The target was the small subunit of a bacterial acetolactate synthase, with the sequence: MADTLGKSELEVIKPQKREIRKGQVRKHIITVKVRNEMGVLARIATLIAGKGYNIEGLSVGETHEKGISRMTIEVIGDDIVIEQVVKQLRRLIDTLKVSDLTDVPHVERELALIKVYTPSSRARDEVLRITEIFRGKVVDVSPDTYTIEVTGDEDKINAMIELLKPFGIKEMARTGKVAMRREMSIKEEENE

The starting minibinder had the sequence: MSEKEKFEKLVEELIEAWKEKKGIYAEIIEVEDDYVVLRFETGGKMKLNRGMENTVKEIIKFLR

This is the structural model for those sequences.
Amino acid sequence: MADTLGKSELEVIKPQKREIRKGQVRKHIITVKVRNEMGVLARIATLIAGKGYNIEGLSVGETHEKGISRMTIEVIGDDIVIEQVVKQLRRLIDTLKVSDLTDVPHVERELALIKVYTPSSRARDEVLRITEIFRGKVVDVSPDTYTIEVTGDEDKINAMIELLKPFGIKEMARTGKVAMRREMSIKEEENE
Amino acid sequence: MSEKEKFEKLVEELIEAWKEKKGIYAEIIEVEDDYVVLRFETGGKMKLNRGMENTVKEIIKFLR
Repeated sequence: MADTLGKSELEVIKPQKREIRKGQVRKHIITVKVRNEMGVLARIATLIAGKGYNIEGLSVGETHEKGISRMTIEVIGDDIVIEQVVKQLRRLIDTLKVSDLTDVPHVERELALIKVYTPSSRARDEVLRITEIFRGKVVDVSPDTYTIEVTGDEDKINAMIELLKPFGIKEMARTGKVAMRREMSIKEEENE
Repeated sequence: MSEKEKFEKLVEELIEAWKEKKGIYAEIIEVEDDYVVLRFETGGKMKLNRGMENTVKEIIKFLR
């Protein structure tokens, strides 16, 4: 069991001894597989609110399995804090699986819809240019607004929002971050 | 009322619901165009992006 990785396998278990190094405060990403019961998000948010954690984000989406949703929770803290959060979440009856992806190879994405004022042709042109730079899409238009779709990591979306703020953001919706562990196959990644 | 002020008011409703229903005390410590930050009596913080408006409404609904 300790040698499951097939390479410097004898040292894999030793990373637990590095908990002393893991005392640094940083952002952690946790995913939670839950039964899609009414109020599950409220119960999780309320539990976390009462425990003194620093929460940067909460999101939830349905999965391919009927009646099962996946949440992504961003927590600021050291490794002790993350262990506590994971423990608390696992105590909830609707929680099926809790995974800490912080130091695991993973992919993450978020989609945002941003409705921006464009009252002049100059503003409309400038907003279009910003949209193209970020590889976003205009998905709706009105006489004085564009609605823009953008997908990417947090830094990309935040940067785009900052560039669009001077025009005035009328409305915005974000899905929240979705994160998933990467597969180990390097050969398959070469075929992409 | 601006969209910033509307979201701030919504977060105040959340704080009141937590106080009334769960005995959880919090206060708003930062208000920006795109987010609000709460501090809880327990010392923790929670950042709520303005795009989370519907999520906050859902939480309030289930608390009350």

All structures and changes in binding described here were computed by a predictive model, and none was measured.

The first candidate carried F62I and L63T in the binder's second helix, where Phe62 rested against target Met38, Gly39 and Ala42, and Leu63 grazed target Thr46. Predicted affinity was lower, and the starting design remained the current lead. Ile62 reached only Ala42, while Thr63 stayed marginal. The lost aromatic coverage was a plausible cause, although the mutations were not tested separately.

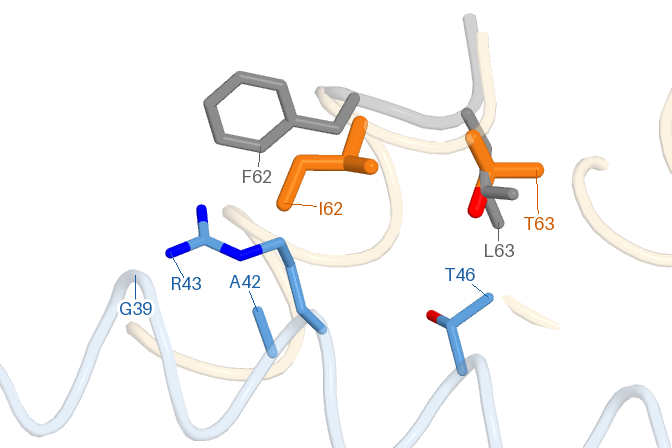
F62I and L63T, with old side chains in gray, new ones in orange, and target Gly39, Ala42, Arg43 and Thr46 in blue. Here and below, any dashes link polar atoms that lie close in one sampled model; the text goes by what most predictions agree on, which may be fewer bonds.

The next candidate combined W18N in the first helix with G51W in a loop. Binder Trp18 lay against target Thr46 and Ala49, hydrogen bonding to the former, and binder Gly51 only brushed target Arg174. The modelled interaction became far weaker. No reliable placement of the binder emerged, so the loss of one large ring could not be distinguished from the addition of another.

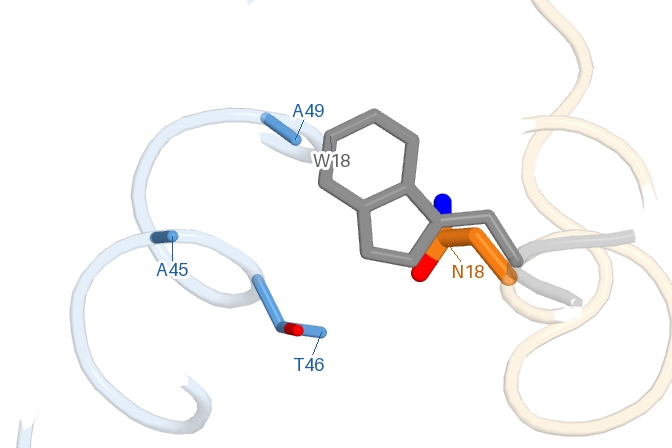
W18N, overlaid on the earlier pose beside target Ala45, Thr46 and Ala49.

G51M alone replaced the same loop glycine at the edge of target Arg174. This candidate was predicted to bind more tightly and became the current lead. Met51 lay along target Ala173, Arg174 and Thr175, suggesting that a flexible, nonpolar side chain covered surface that glycine had left bare.

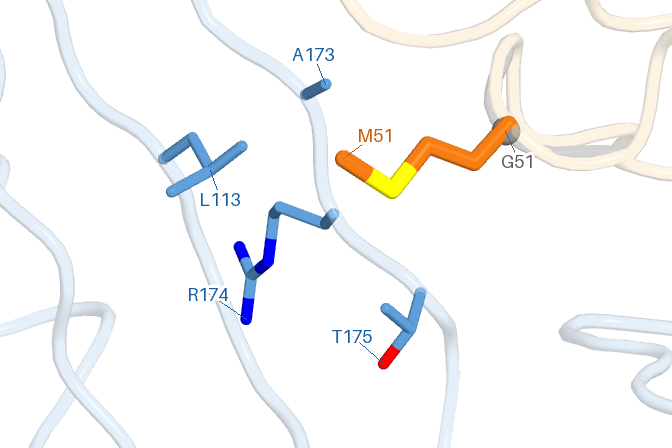
G51M with target Leu113, Ala173, Arg174 and Thr175.

T42S was then paired with M51G. The binder's loop residue Thr42 touched target Gly50 and hydrogen bonded to the backbone there and at Gly52, while Met51 covered target Ala173 to Thr175. The calculation strongly disfavored the pair and gave no dependable bound structure. Because this sequence differed from the start only by T42S, the threonine methyl group probably mattered, perhaps by orienting the hydroxyl.

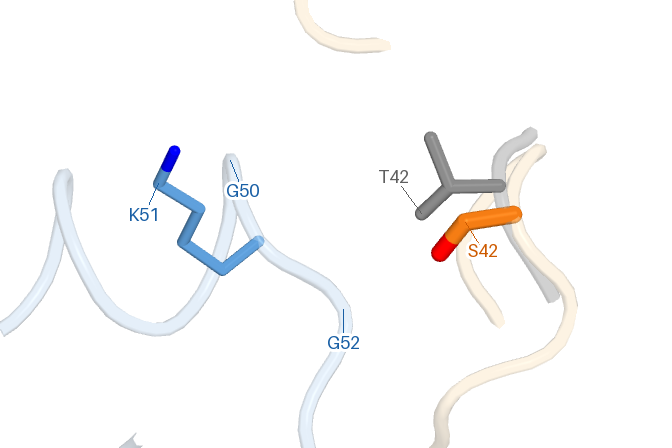
T42S beside target Gly50, Lys51 and Gly52.

G44I altered the binder's third strand, where Gly44 lightly contacted target Gly52, Tyr53 and Asn54. Predicted affinity was much lower, and the binder could not be placed with confidence. Since the neighboring binder Lys45 paired with the target backbone, a branched side chain may have obstructed the close approach that strand pairing requires.

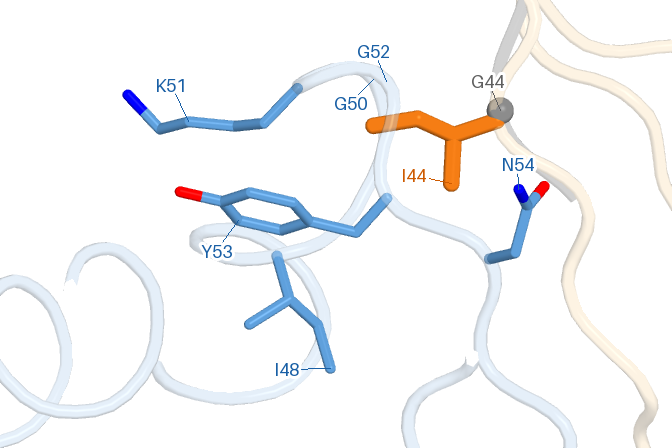
G44I, overlaid on the earlier pose near target Gly52, Tyr53 and Asn54.

Another candidate joined N49R, in the third strand, with F62Y. Binder Asn49 skimmed target Arg174, Thr175 and Gly176, and Phe62 covered target Met38, Gly39 and Ala42. The modelled interaction grew stronger, and both mutations were carried forward. Tyr62 kept the ring contacts and added a hydrogen bond to target Arg43, Arg49 settled against target Arg174 despite their like charges, and binder Met52 gained target Ser59. Either mutation could have supplied the benefit.

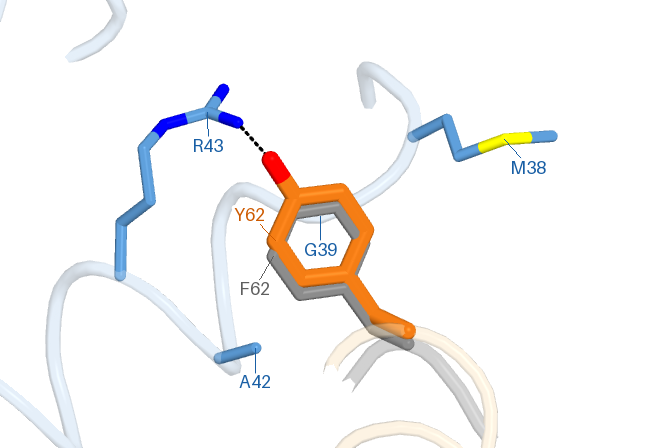
F62Y with target Met38, Gly39, Ala42 and Arg43.

R49A and E58A shortened binder Arg49, which leaned on target Arg174, and Glu58, a second-helix residue just within reach of target Leu41. The candidate was predicted to bind far more weakly than the current lead. Neither alanine held a persistent contact, and binder Met52 lost target Ser59. The long arginine may have been useful, but these modest contact losses did not fully explain so large a decline.

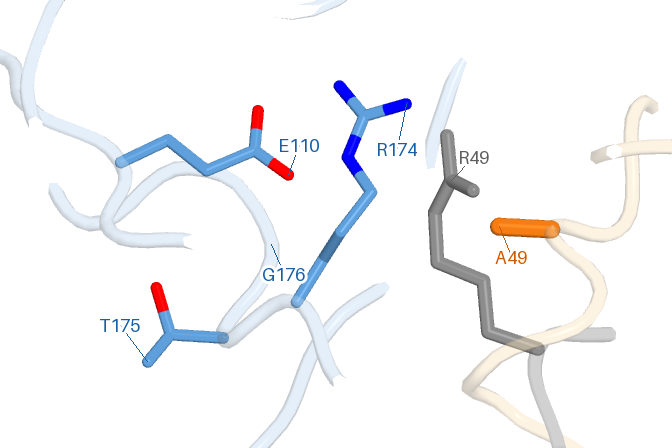
R49A near target Glu110, Arg174, Thr175 and Gly176.

M52Q exchanged a binder loop methionine that sat against target Leu58 and Ser59. Predicted affinity was essentially unchanged, and the current lead was retained. Gln52 kept only Ser59; elsewhere, binder Arg49 gained target Gly176 and Tyr62 lost its hydrogen bond to target Arg43. Small gains and losses may have cancelled.

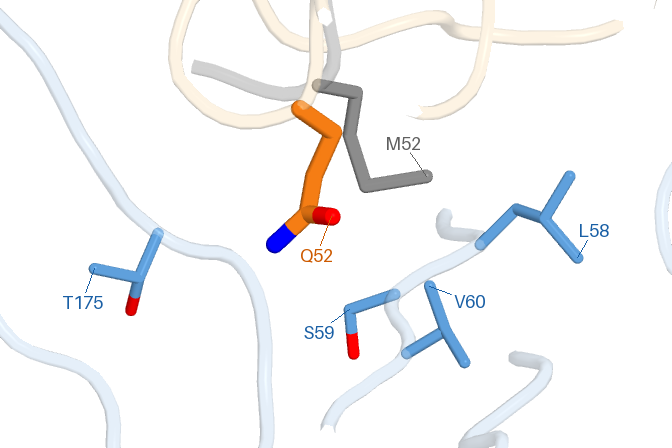
M52Q with target Leu58, Ser59, Val60 and Thr175.

D33V and R50I replaced charged residues in the binder's loops. Asp33 scarcely reached target Lys170 and Met172, whereas Arg50 formed a salt bridge with target Glu171 and a hydrogen bond to the Met172 backbone. The calculation showed no clear preference, and neither mutation was kept. Val33 met target Ile169, Glu171 and Met172, and Ile50 met target Ala173, while binder Met52 lost target Ser59. New nonpolar contact apparently offset the lost interactions.

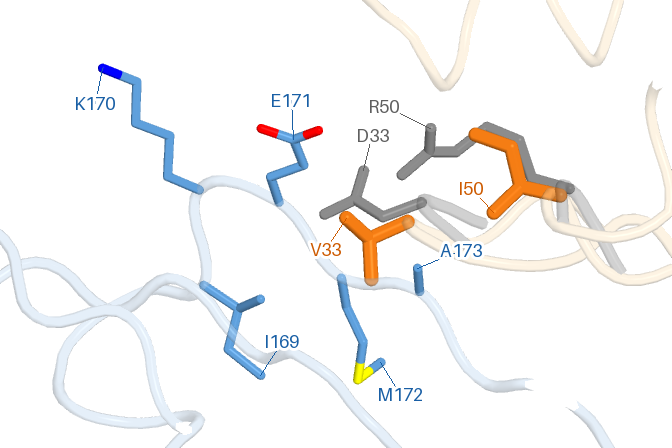
D33V and R50I along target Ile169 to Ala173.

D33A and M51F changed the same peripheral aspartate and the binder methionine spanning target Ala173 to Thr175. The modelled interaction weakened. Ala33 made no lasting contact, and Phe51 touched target Ser59, Arg174, Thr175 and Gly176 but not Ala173, while binder Met52 lost Ser59. A rigid ring may have fitted less well than methionine, though D33A could also have contributed.

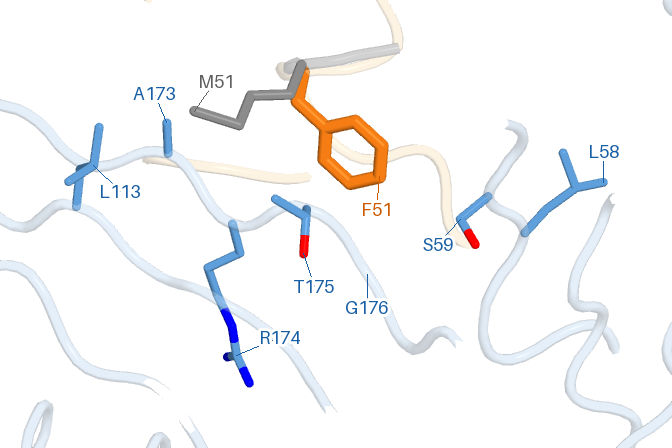
M51F among target Ser59, Ala173, Arg174, Thr175 and Gly176.

K45E and R50G were tested together. In the third strand, binder Lys45 used its backbone to hydrogen bond with target Tyr53, Asn54 and Ile55, while Arg50 engaged target Glu171 and Met172. Predicted affinity fell. Glu45 preserved the backbone bonds, but Gly50 held no contact and binder Met52 lost target Ser59. An uncompensated loss at position 50, or a looser loop, seemed likely, although the charge reversal could not be excluded.

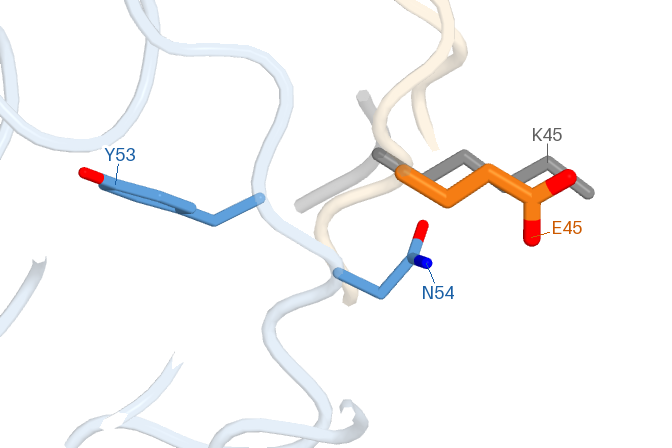
K45E beside target Tyr53 and Asn54.

M52Q was next combined with T55I in the second helix. Binder Met52 contacted target Leu58 and Ser59, and Thr55 contacted target Val60. The calculation favored this candidate, which became the current lead. Binder Ile55 spread across Leu58, Ser59 and Val60, and Gln52 touched Ser59 and hydrogen bonded to the backbones of target Val60 and Thr175. Binder Met46 also gained Leu58, while Tyr62 lost its bond to target Arg43. As M52Q alone had been neutral, the isoleucine appeared decisive, through its larger nonpolar surface and perhaps by helping to seat the glutamine.

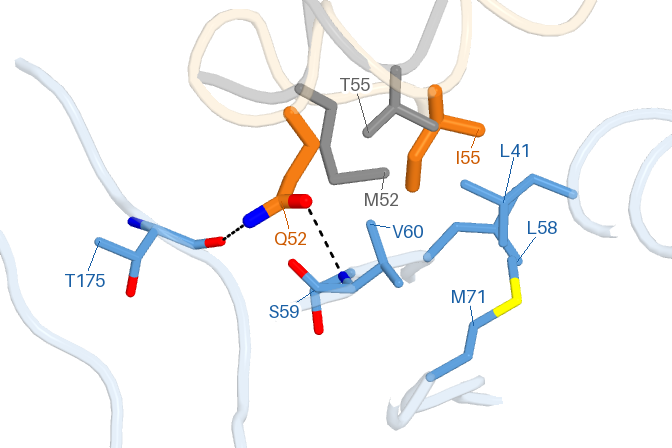
M52Q and T55I with target Leu58, Ser59, Val60 and Thr175.

T42N and I55S altered the binder threonine bonded to the backbones of target Gly50 and Gly52, and the isoleucine covering target Leu58 to Val60. The candidate was predicted to bind more weakly. Asn42 bonded only to Gly50, Ser55 merely grazed target Leu41 and Val60, and binder Met46 lost Leu58. Contacts gained elsewhere, including a salt bridge from binder Arg50 to target Glu171, seemingly could not replace the lost hydrogen bonding and packing.

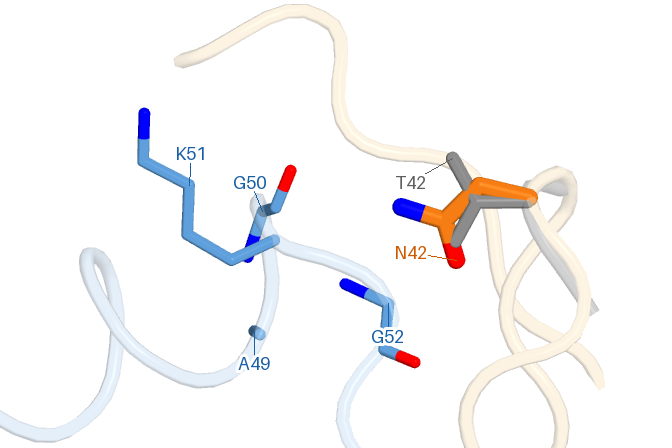
T42N beside target Ala49, Gly50, Lys51 and Gly52.

D33I and K61W replaced binder Asp33, by then hydrogen bonded to the backbone of target Met172, and Lys61, a second-helix residue with no regular partner on the target. The modelled interaction stayed about as strong, so the current lead stood. Ile33 contacted target Glu171 and Met172, Trp61 reached target Met38, and binder Glu58 bonded to the backbone of target Gly39, Val40 and Leu41. The contacts did not explain why these additions brought no net benefit.

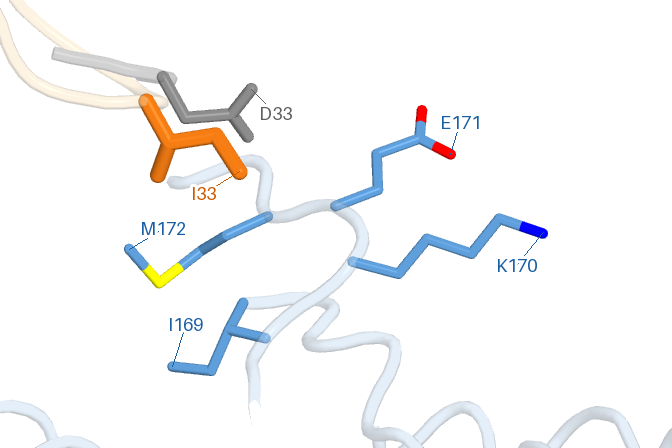
D33I near target Ile169, Lys170, Glu171 and Met172.

F40R and Y62H changed aromatic binder residues: Phe40 in the second strand faced target Ala49 and Gly50, and Tyr62 lay on target Gly39, Ala42 and Arg43. Predicted affinity dropped sharply. Arg40 hydrogen bonded to the backbones of target Ile48, Ala49 and Tyr53, but His62 no longer reached Arg43, binder Lys45 lost its pairing with Tyr53, and binder Met46 lost target Leu58. A charge in this nonpolar patch may have disturbed the adjacent strand, with the smaller histidine possibly adding to the cost.

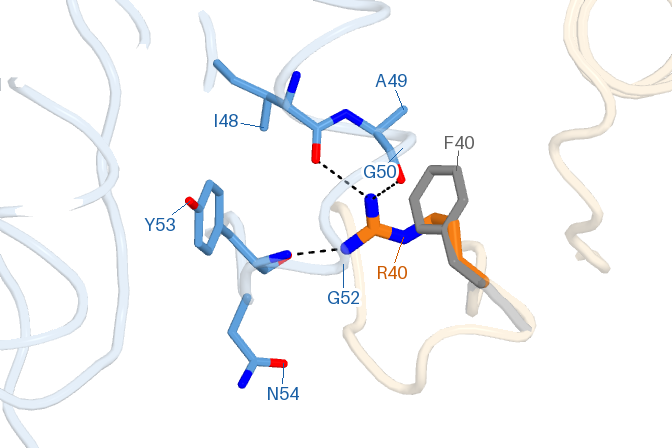
F40R with target Ile48, Ala49, Gly50, Gly52 and Tyr53.

T42K and M51Y substituted the binder threonine at target Gly50 and Gly52 and the methionine along target Ala173 to Thr175. This combination was heavily disfavored by the calculation. Lys42 hardly reached Gly50 and Tyr51 retained only Arg174, while binder Asp33 and Asp34 lost target Met172. Binder Arg49 formed salt bridges with target Glu56 and Glu154, but these apparently could not make up for the poorer fit of the loops.

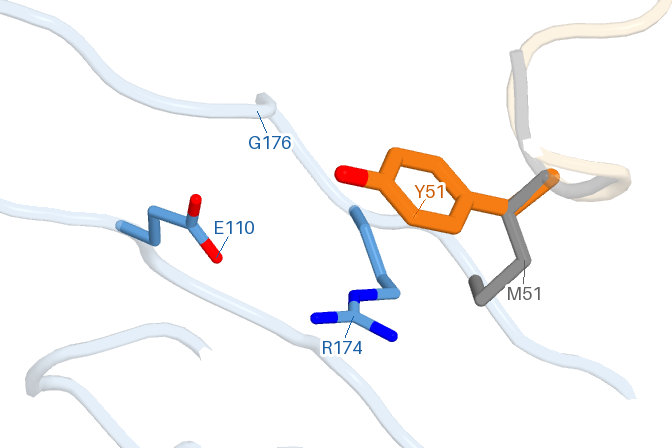
M51Y near target Glu110, Arg174 and Gly176.

I59Y enlarged a residue of the binder's second helix that nestled against target Ala42 and Ala45. The modelled interaction was much weaker. Tyr59 contacted target Met38, Leu41 and Ala42, but binder Trp18 lost its hold on target Thr46 and Ala49, including the hydrogen bond. The ring was probably too large for the site and shifted the binder against the target helix.

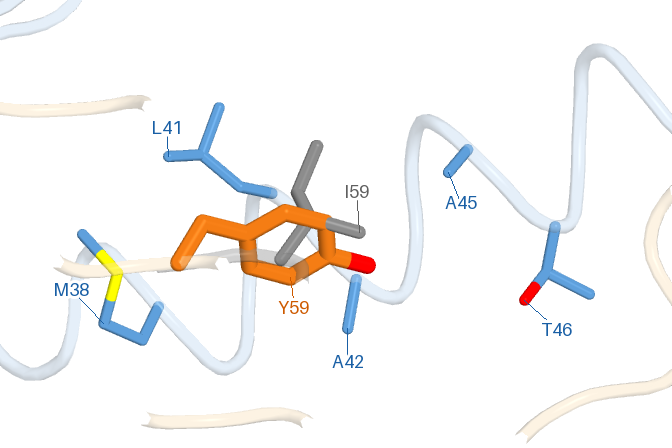
I59Y with target Met38, Leu41, Ala42, Ala45 and Thr46.

Q52F and I55V changed the binder glutamine bonded to the backbones of target Val60 and Thr175, and the isoleucine lying across target Leu58 to Val60. The candidate was predicted to bind much more weakly. Phe52 touched target Ser59, Val60 and Thr175 without hydrogen bonding, Val55 contacted only target Leu41, and binder Met46 lost Leu58. Both the missing amide and the shorter branched side chain may have contributed.

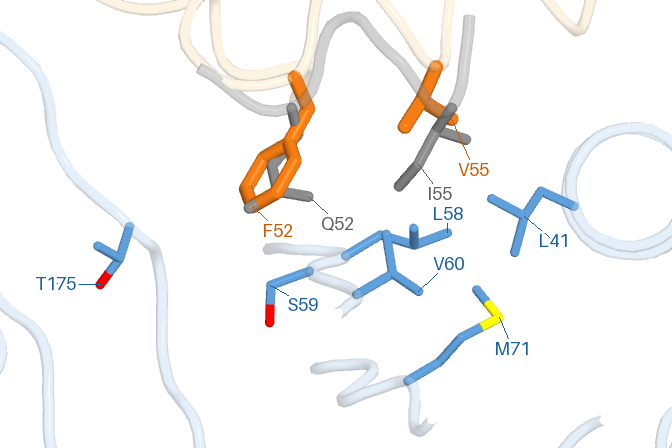
Q52F and I55V with target Leu41, Leu58, Ser59, Val60 and Thr175.

The best design overall carried N49R, G51M, M52Q, T55I and F62Y. Its interface was modelled with confidence, and its predicted affinity was far higher than that of the start. Its sequence was: MSEKEKFEKLVEELIEAWKEKKGIYAEIIEVEDDYVVLRFETGGKMKLRRMQENIVKEIIKYLR

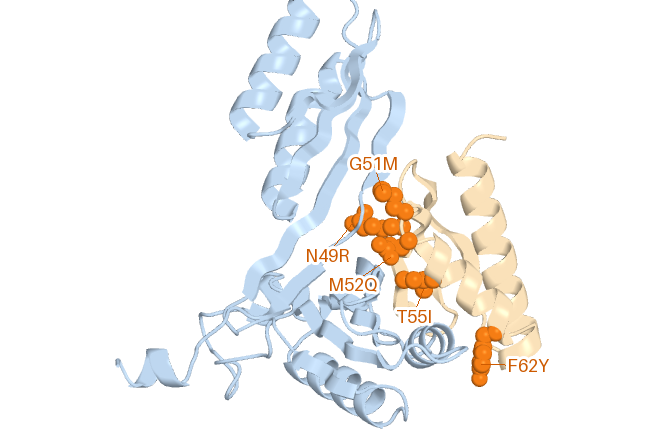
The final complex, with the target in pale blue, the binder in pale orange and side chains that differ from the start as orange spheres.

Taken together, the predictions favored a binder that paired the backbone of its Lys45 and Lys47 with target Tyr53 to Ile55, with glycine at binder position 44 and threonine at 42 bonding to the adjacent target loop. The target helix around Ala42 to Ala49 was best covered by binder Trp18, Phe40, Met46, a compact Ile59 and a phenylalanine or tyrosine ring at 62. Toward target Leu58 to Val60 and Ala173 to Thr175, the calculation preferred isoleucine at binder position 55, a flexible methionine at 51 and, alongside that isoleucine, a hydrogen-bonding glutamine at 52. Arginine at binder position 49 was accommodated beside target Arg174, and position 33 tolerated branched nonpolar residues.

The clearest things to avoid, on these predictions, were isoleucine at binder position 44 and tyrosine at 59, both of which added bulk. Candidates that replaced Thr42, placed an aromatic ring at 51, shortened Arg49 or Ile55, or put a charge at 40 were also disfavored, although each carried a second mutation. Additional contacts did not raise predicted affinity when they came at the expense of the strand pairing, the loop hydrogen bonds or the close nonpolar fit.